# Nanobody variants against a DUF4911 protein

The target was a DUF4911 domain-containing protein from Leptotrichiaceae.

Target sequence: MIDYEYIIKIDRKDIDIMNKITEAYEGIGNIRTLSASEGLVKILTNKYFLNDVDLMLEKIRKVFKINVEVLSIKKWEGEI

Starting nanobody, numbered sequentially along the chain: QGQLVESGGGLVQPGGSLRLSCADAGDTSSSITTAWYRQAPGKERELVARINSFGIIIYADFVKGRFTISRDNAKSTLYLQMNSLKPEDTAMYYCARTDLGDDFSERTYWGQGTRVTVSA

Structure prediction before any mutation:
């Protein structure tokens, strides 16, 4: 059940660790790399986990010092 | 009680408008989201609108452009402008703030709510 997609910009060097960290938070969202060269990823989630995803992203910024920029959170329209 | 106090509810005719306010006297330095929720009798509490720490706003599907969430940082106040109100918008409206503490624990603070009644 997917309701929302986060579009996120990070430094290219952090793509792999970002994916691994998000996968460790199993069950709150699915991460996909949109463009490794541009540092773009998306996280697909549902309305019940919006706060959990935001919490994870803040922990990623504070603990791992990854420069996370959320560009948008949009209603998911069925394209993964 | 708590650090969040809602106001601005009341009785309004269908098609009317109300502006809800949520005064937040607490320390918001650890805040990751602020939001409005609503709960009608016998229903689960549901999200109306939220702003996260990245400044991104989400509205529930039923809002359909009728409500606007905003924040005045100087007044430490969250607002919900509600236009084109319908009887199905009748509910208790609550503001909430979710914090991420230095120990990475999540805490959510709730106001006591303000009642909105939309009746023909």
């Amino acid at each position: 059940m997917i309701d929302y997609e986060y579009i996120i910009k990070i430094d290219r060097k952090d793509i792999d660790i970002m994916n691994k960290i998000t996968e460790a938070y199993e069950g709150i969202g699915n991460i996909r790399t949109l463009s490794a060269s541009e540092g773009l990823v998306k996280i697909l989630t549902n309305k019940y986990f919006l706060n959990d995803v935001d919490l994870m992203l803040e922990k990623i910024r504070k603990v791992f010092k990854i420069n996370v920029e959320v560009l948008s959170i949009k209603k998911w329209e069925g394209e993964i | 009680q708590g650090q969040l106090v809602e106001s601005g509810g009341g009785l309004v005719q269908p098609g009317g408008s109300l502006r809800l306010s949520c005064a937040d006297a607490g320390d918001t330095s650890s805040s990751i989201t602020t939001a409005w929720y609503r709960q009608a009798p016998g229903k689960e509490r549901e999200l109306v609108a939220r702003i996260n720490s990245f400044g991104i706003i989400i509205y529930a599907d039923f809002v359909k452009g009728r409500f606007t969430i905003s924040r005045d940082n100087a007044k430490s106040t969250l607002y919900l402008q509600m236009n084109s109100l319908k009887p199905e918008d009748t509910a208790m409206y609550y503001c909430a703030r979710t914090d991420l503490g230095d120990d990475f624990s999540e805490r959510t603070y709730w106001g006591q709510g303000t009642r909105v009644t939309v009746s023909a």

All structures and binding outcomes here were computed, and none was measured.

## 1. R50K

The CDR2 swap R50K was predicted to diminish binding sharply, so the starting design remained the parent sequence. Binder Arg50 had touched target Leu50, hydrogen-bonded to Asn51 and formed a salt bridge with Asp54, whereas the lysine variant could not be placed reliably. Lysine kept the charge, suggesting that arginine's reach and forked, hydrogen-bonding tip also mattered.

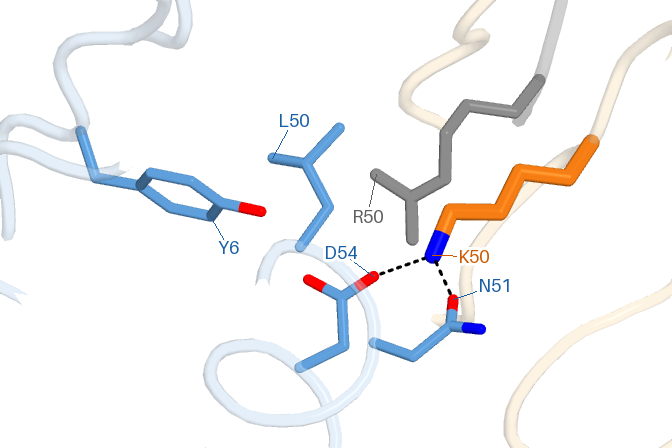
R50K beside target Leu50, Asn51 and Asp54, with the old side chain gray, the new one orange and target residues blue. In every panel, a dashed line is a polar contact in that particular model; the text counts only contacts that most of the models share.

## 2. F54W

With F54W in CDR2, the nanobody was predicted to bind better. Binder Phe54 had rested against target Leu57, Arg61, Val68 and Val70. Tryptophan kept these contacts, reached Glu58 and Glu69, and hydrogen-bonded to the Val68 backbone. Its larger ring and NH donor probably outweighed the loss of contact between binder Phe104 and target Lys59. This variant became the parent sequence.

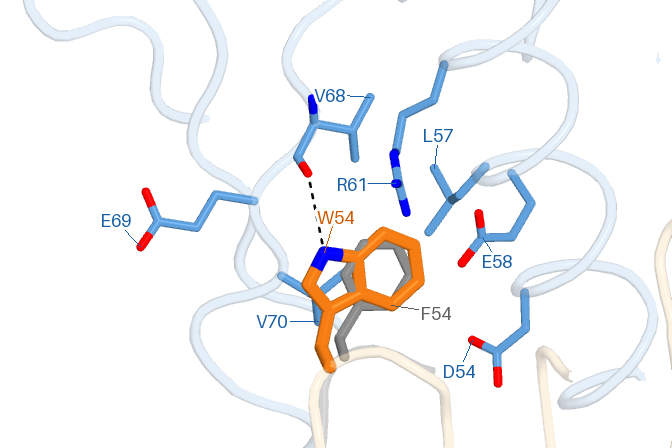
F54W among target Leu57, Arg61, Val68 and Val70.

## 3. R50N

The predicted effect of R50N was strongly negative, and the swap was dropped. No dependable binding arrangement emerged. Asparagine, short and neutral, could not reproduce the salt bridge to target Asp54 and may have fallen short of Asn51.

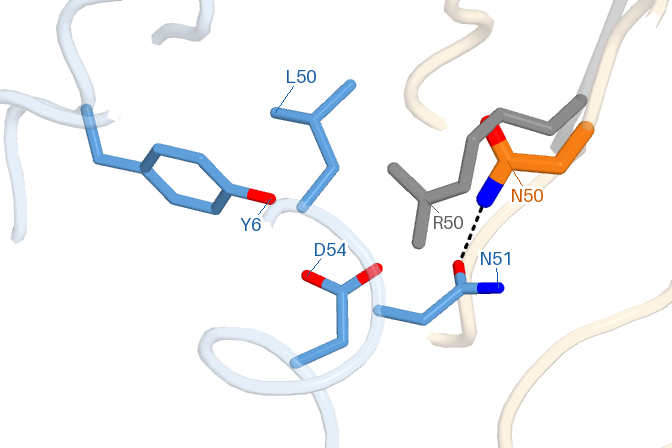
R50N near target Leu50, Asn51 and Asp54.

## 4. R50E

R50E was expected to reduce affinity greatly and was not kept. The nanobody's placement became uncertain, plausibly because an acid would repel target Asp54 where arginine had attracted it.

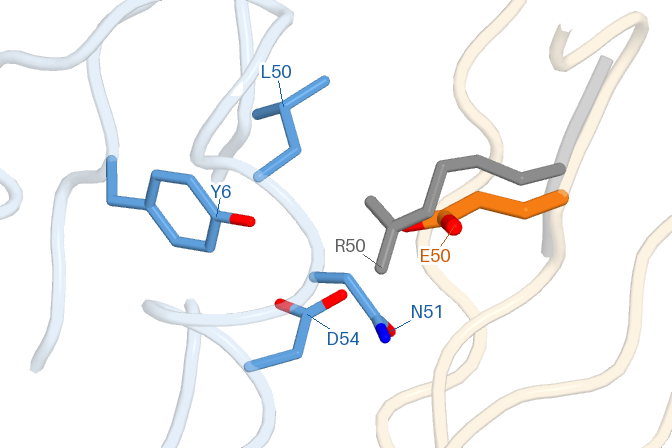
R50E with target Leu50, Asn51 and Asp54.

## 5. L100Y

In CDR3, L100Y was expected to enhance affinity, and it joined the parent sequence. Binder Leu100 had contacted target Glu58, Lys59 and Lys62, with a backbone hydrogen bond to Lys62. Tyrosine lay against Leu55 and Glu58 and also hydrogen-bonded to Lys62. A ring with a polar tip may suit this partly hydrophobic, partly charged helix. Among other shifts, binder Thr33 gained a hydrogen bond to target Asn51, while binder Glu106 came near target Asp52.

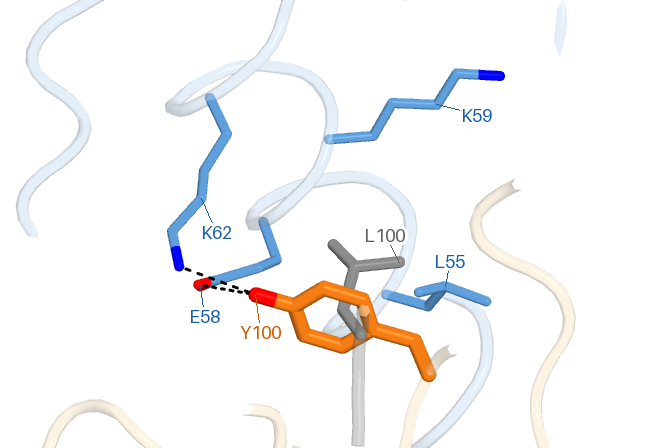
L100Y alongside target Leu55, Glu58, Lys59 and Lys62.

## 6. W54G and F104I

The variant combining W54G in CDR2 with F104I in CDR3 was predicted to bind far worse and was set aside. It gave no trustworthy complex. Glycine removed the ring that had spanned target Leu57, Arg61, Val68 and Val70, while isoleucine replaced the ring touching Leu55, Lys59 and Val63. Lost packing was a likely cause, though the two effects could not be separated.

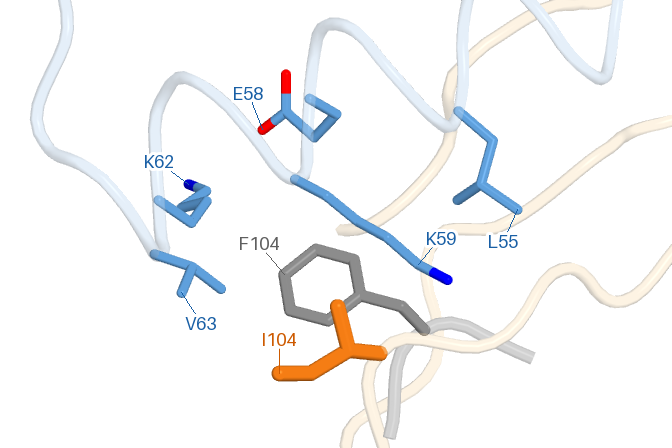
F104I near target Leu55, Lys59 and Val63.

## 7. R50F

R50F was expected to hurt badly, so arginine stayed. The binding mode was left unresolved. Phenylalanine offered bulk but no hydrogen bond to target Asn51 or charge for Asp54, suggesting that filling the space was not enough.

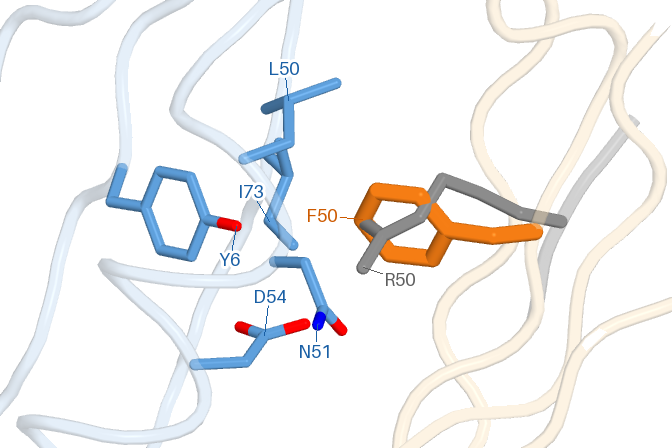
R50F beside target Tyr6, Leu50, Asn51 and Asp54.

## 8. I32V and R50E

Together, I32V in CDR1 and R50E in CDR2 were predicted to diminish binding severely, and neither was retained. Binder Ile32 had touched target Asp54 and Leu55, but the new complex was too uncertain to show what valine did. R50E alone had already caused a large predicted loss, so this variant said little about position 32.

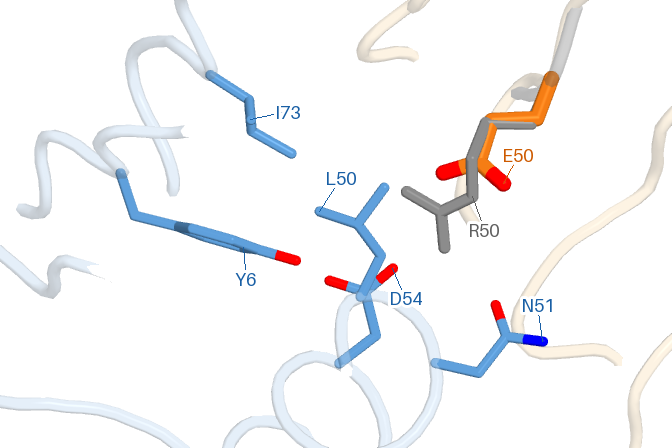
R50E near target Asn51 and Asp54, with the variant overlaid on the earlier design's pose.

## 9. W54Y and F104G

For W54Y with F104G, the predicted effect was strongly negative, leaving the parent sequence unchanged. No reliable placement was found. Tyrosine remained aromatic but may have missed tryptophan's hydrogen bond to the target Val68 backbone, while glycine removed the CDR3 ring from the target helix. Neither swap could be blamed individually.

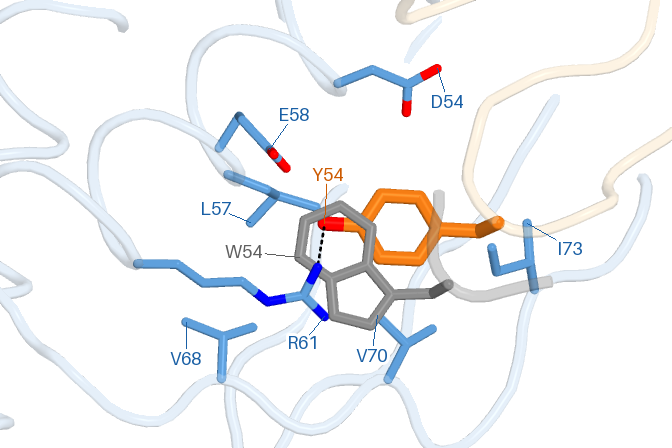
W54Y among target Leu57, Arg61, Val68 and Val70.

## 10. I58L

The CDR2 swap I58L left predicted binding about the same and was not adopted. Leucine touched target Tyr4, Leu50 and Ile73 just as isoleucine had, so this hydrophobic patch appeared tolerant of different branching.

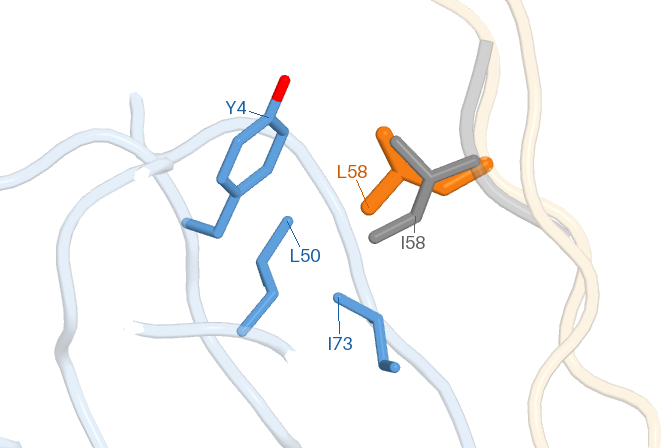
I58L with target Tyr4, Leu50 and Ile73.

## 11. W54E

W54E was expected to reduce affinity, and tryptophan was retained. Glutamate formed a salt bridge with target Arg61 and a hydrogen bond to the Val70 backbone, but gave up Leu57, Glu58 and Val68. Binder Asn52 also lost its hold on target Asp54. The new polar contacts apparently could not repay these losses.

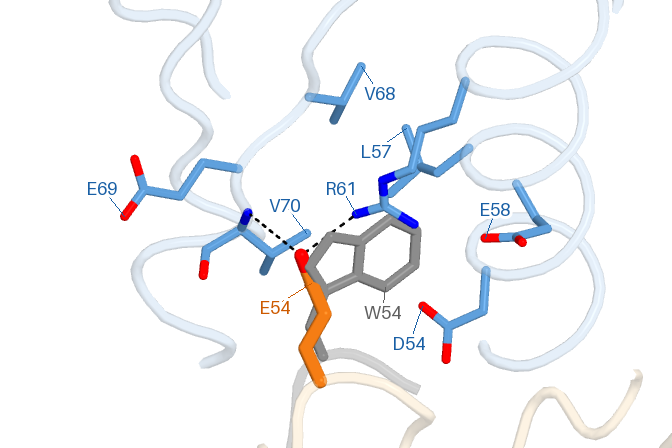
W54E beside target Leu57, Arg61, Val68 and Val70.

## 12. I58V and E106G

Pairing I58V in CDR2 with E106G in CDR3 was predicted to boost binding, and both entered the parent sequence. Valine kept target Tyr4 and Ile73 but lost Leu50. Glycine only grazed target Leu55 and removed an acid that had sat near Asp52. Relief of that repulsion was a plausible explanation, although neither swap was tested alone.

Elsewhere, binder Trp54, Ile56 and Phe104 gained contacts with target Glu69, Val70 and Lys62, respectively. Binder Tyr100 lost its contact with target Leu55 and its hydrogen bond to Lys62.

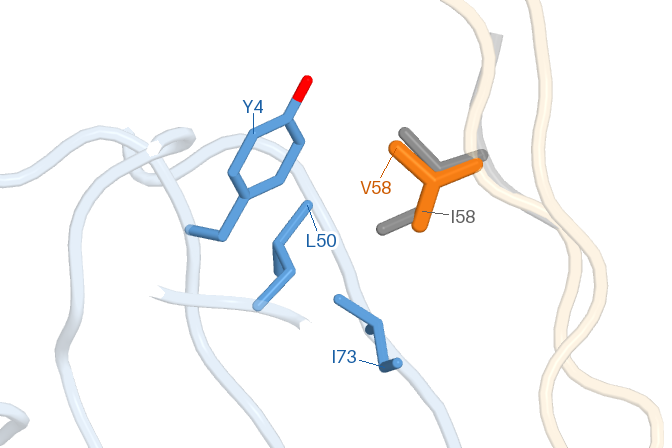
I58V near target Tyr4, Leu50 and Ile73.

## 13. N52D and T98D

A variant carrying N52D in CDR2 and T98D in CDR3 was predicted to bind much worse and was discarded. Binder Asn52 had hydrogen-bonded to target Asp54, and binder Thr98 to target Asn51. The new complex could not be modelled with confidence. Replacing hydrogen-bond donors with acids beside an acidic stretch of helix probably introduced repulsion, but each swap's share was unknown.

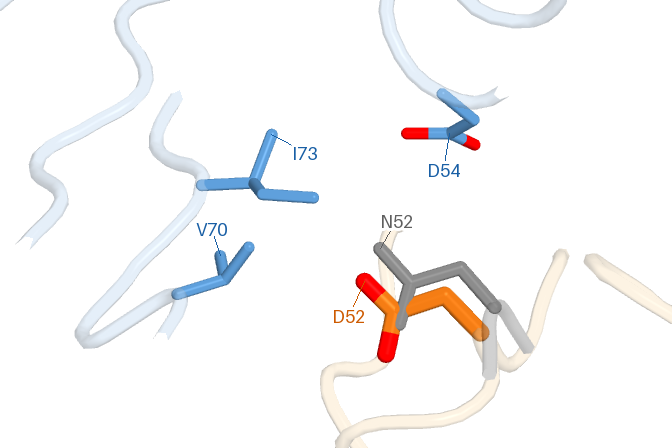
N52D with target Asp54, Val70 and Ile73.

## 14. T33L

T33L in CDR1 was expected to make little difference, so threonine stayed. Leucine traded a hydrogen bond to target Asn51 for packing against Asn51 and Asp54. Binder Thr98 also lost its bond to target Asn51, while binder Ser53 gained one to target Arg61. These changes may have roughly cancelled.

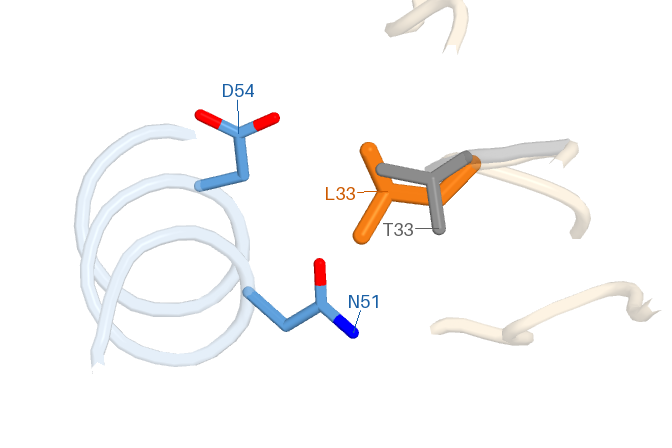
T33L beside target Asn51 and Asp54.

## 15. F104G

On its own, F104G had a roughly neutral predicted effect and was not carried forward. Binder Phe104 had contacted target Glu58, Lys59, Lys62 and Val63, whereas glycine only brushed the helix. Binder Ile32 lost its contacts too, but binder Ser31 and Tyr37 gained hydrogen bonds to target Lys62 and Asn51, respectively, perhaps compensating. This tolerance pointed toward position 54 as the larger problem in variants 6 and 9, though their parent sequence differed.

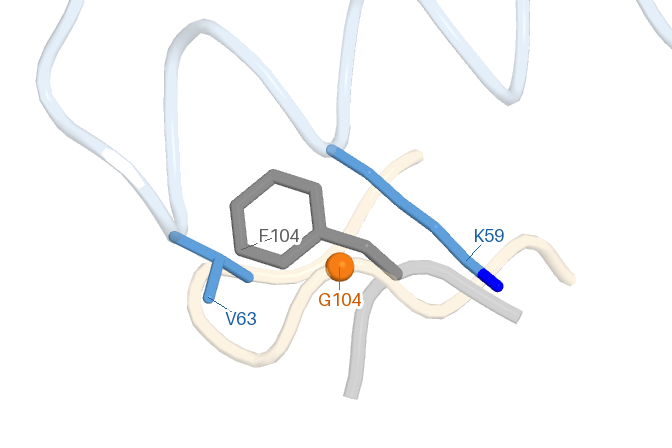
F104G near target Lys59 and Val63, with the old binder overlaid on the new pose.

## 16. S53E and G106D

S53E in CDR2 plus G106D in CDR3 was expected to hurt greatly, and the parent sequence stood. Binder Ser53 had hydrogen-bonded to target Glu58. Glutamate instead put a like charge beside it, while also forming a salt bridge with target Arg61. Binder Asp106 lay against target Leu55 but restored an acid near Asp52. Binder Trp54 and Tyr100 lost packing with target Val68 and Lys62, respectively. Repulsion at either site, or both, may have driven the decline.

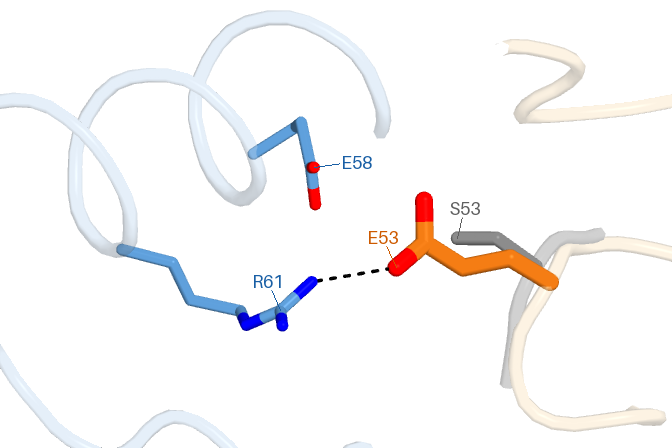
S53E with target Glu58 and Arg61.

## The best design and what the predictions favored

Variant 12 ranked best overall. It carried F54W, I58V, L100Y and E106G, was modelled with a confident interface, and was predicted to bind far better than the start.

Final sequence: QGQLVESGGGLVQPGGSLRLSCADAGDTSSSITTAWYRQAPGKERELVARINSWGIIVYADFVKGRFTISRDNAKSTLYLQMNSLKPEDTAMYYCARTDYGDDFSGRTYWGQGTRVTVSA

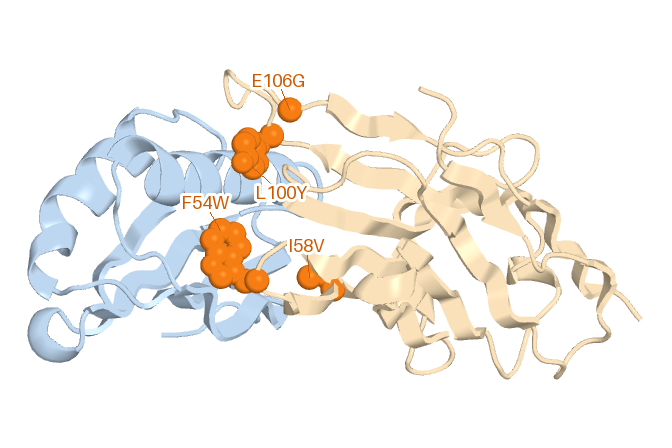
The final complex, with the target pale blue, the binder pale orange and side chains that differ from the start as orange spheres.

The predictions favored a binder anchored through CDR2. Position 50 called for arginine against target Asn51 and Asp54, with even lysine a poor substitute. Position 54 did best with tryptophan, which covered the patch around target Leu57 and Val70 and bonded to the Val68 backbone. In support, tyrosine was preferred to leucine at binder position 100, and aliphatic side chains suited position 58. Binder positions 33 and 104 each tolerated a substantial single swap.

The main things to avoid were losing binder Arg50 or Trp54 and placing acids near target Asp52, Asp54 and Glu58. Every variant that added an acid was predicted to bind worse, even when it gained a salt bridge. The predictions leaned toward small, uncharged residues at binder positions 52, 53, 98 and 106, although that evidence came only from paired swaps.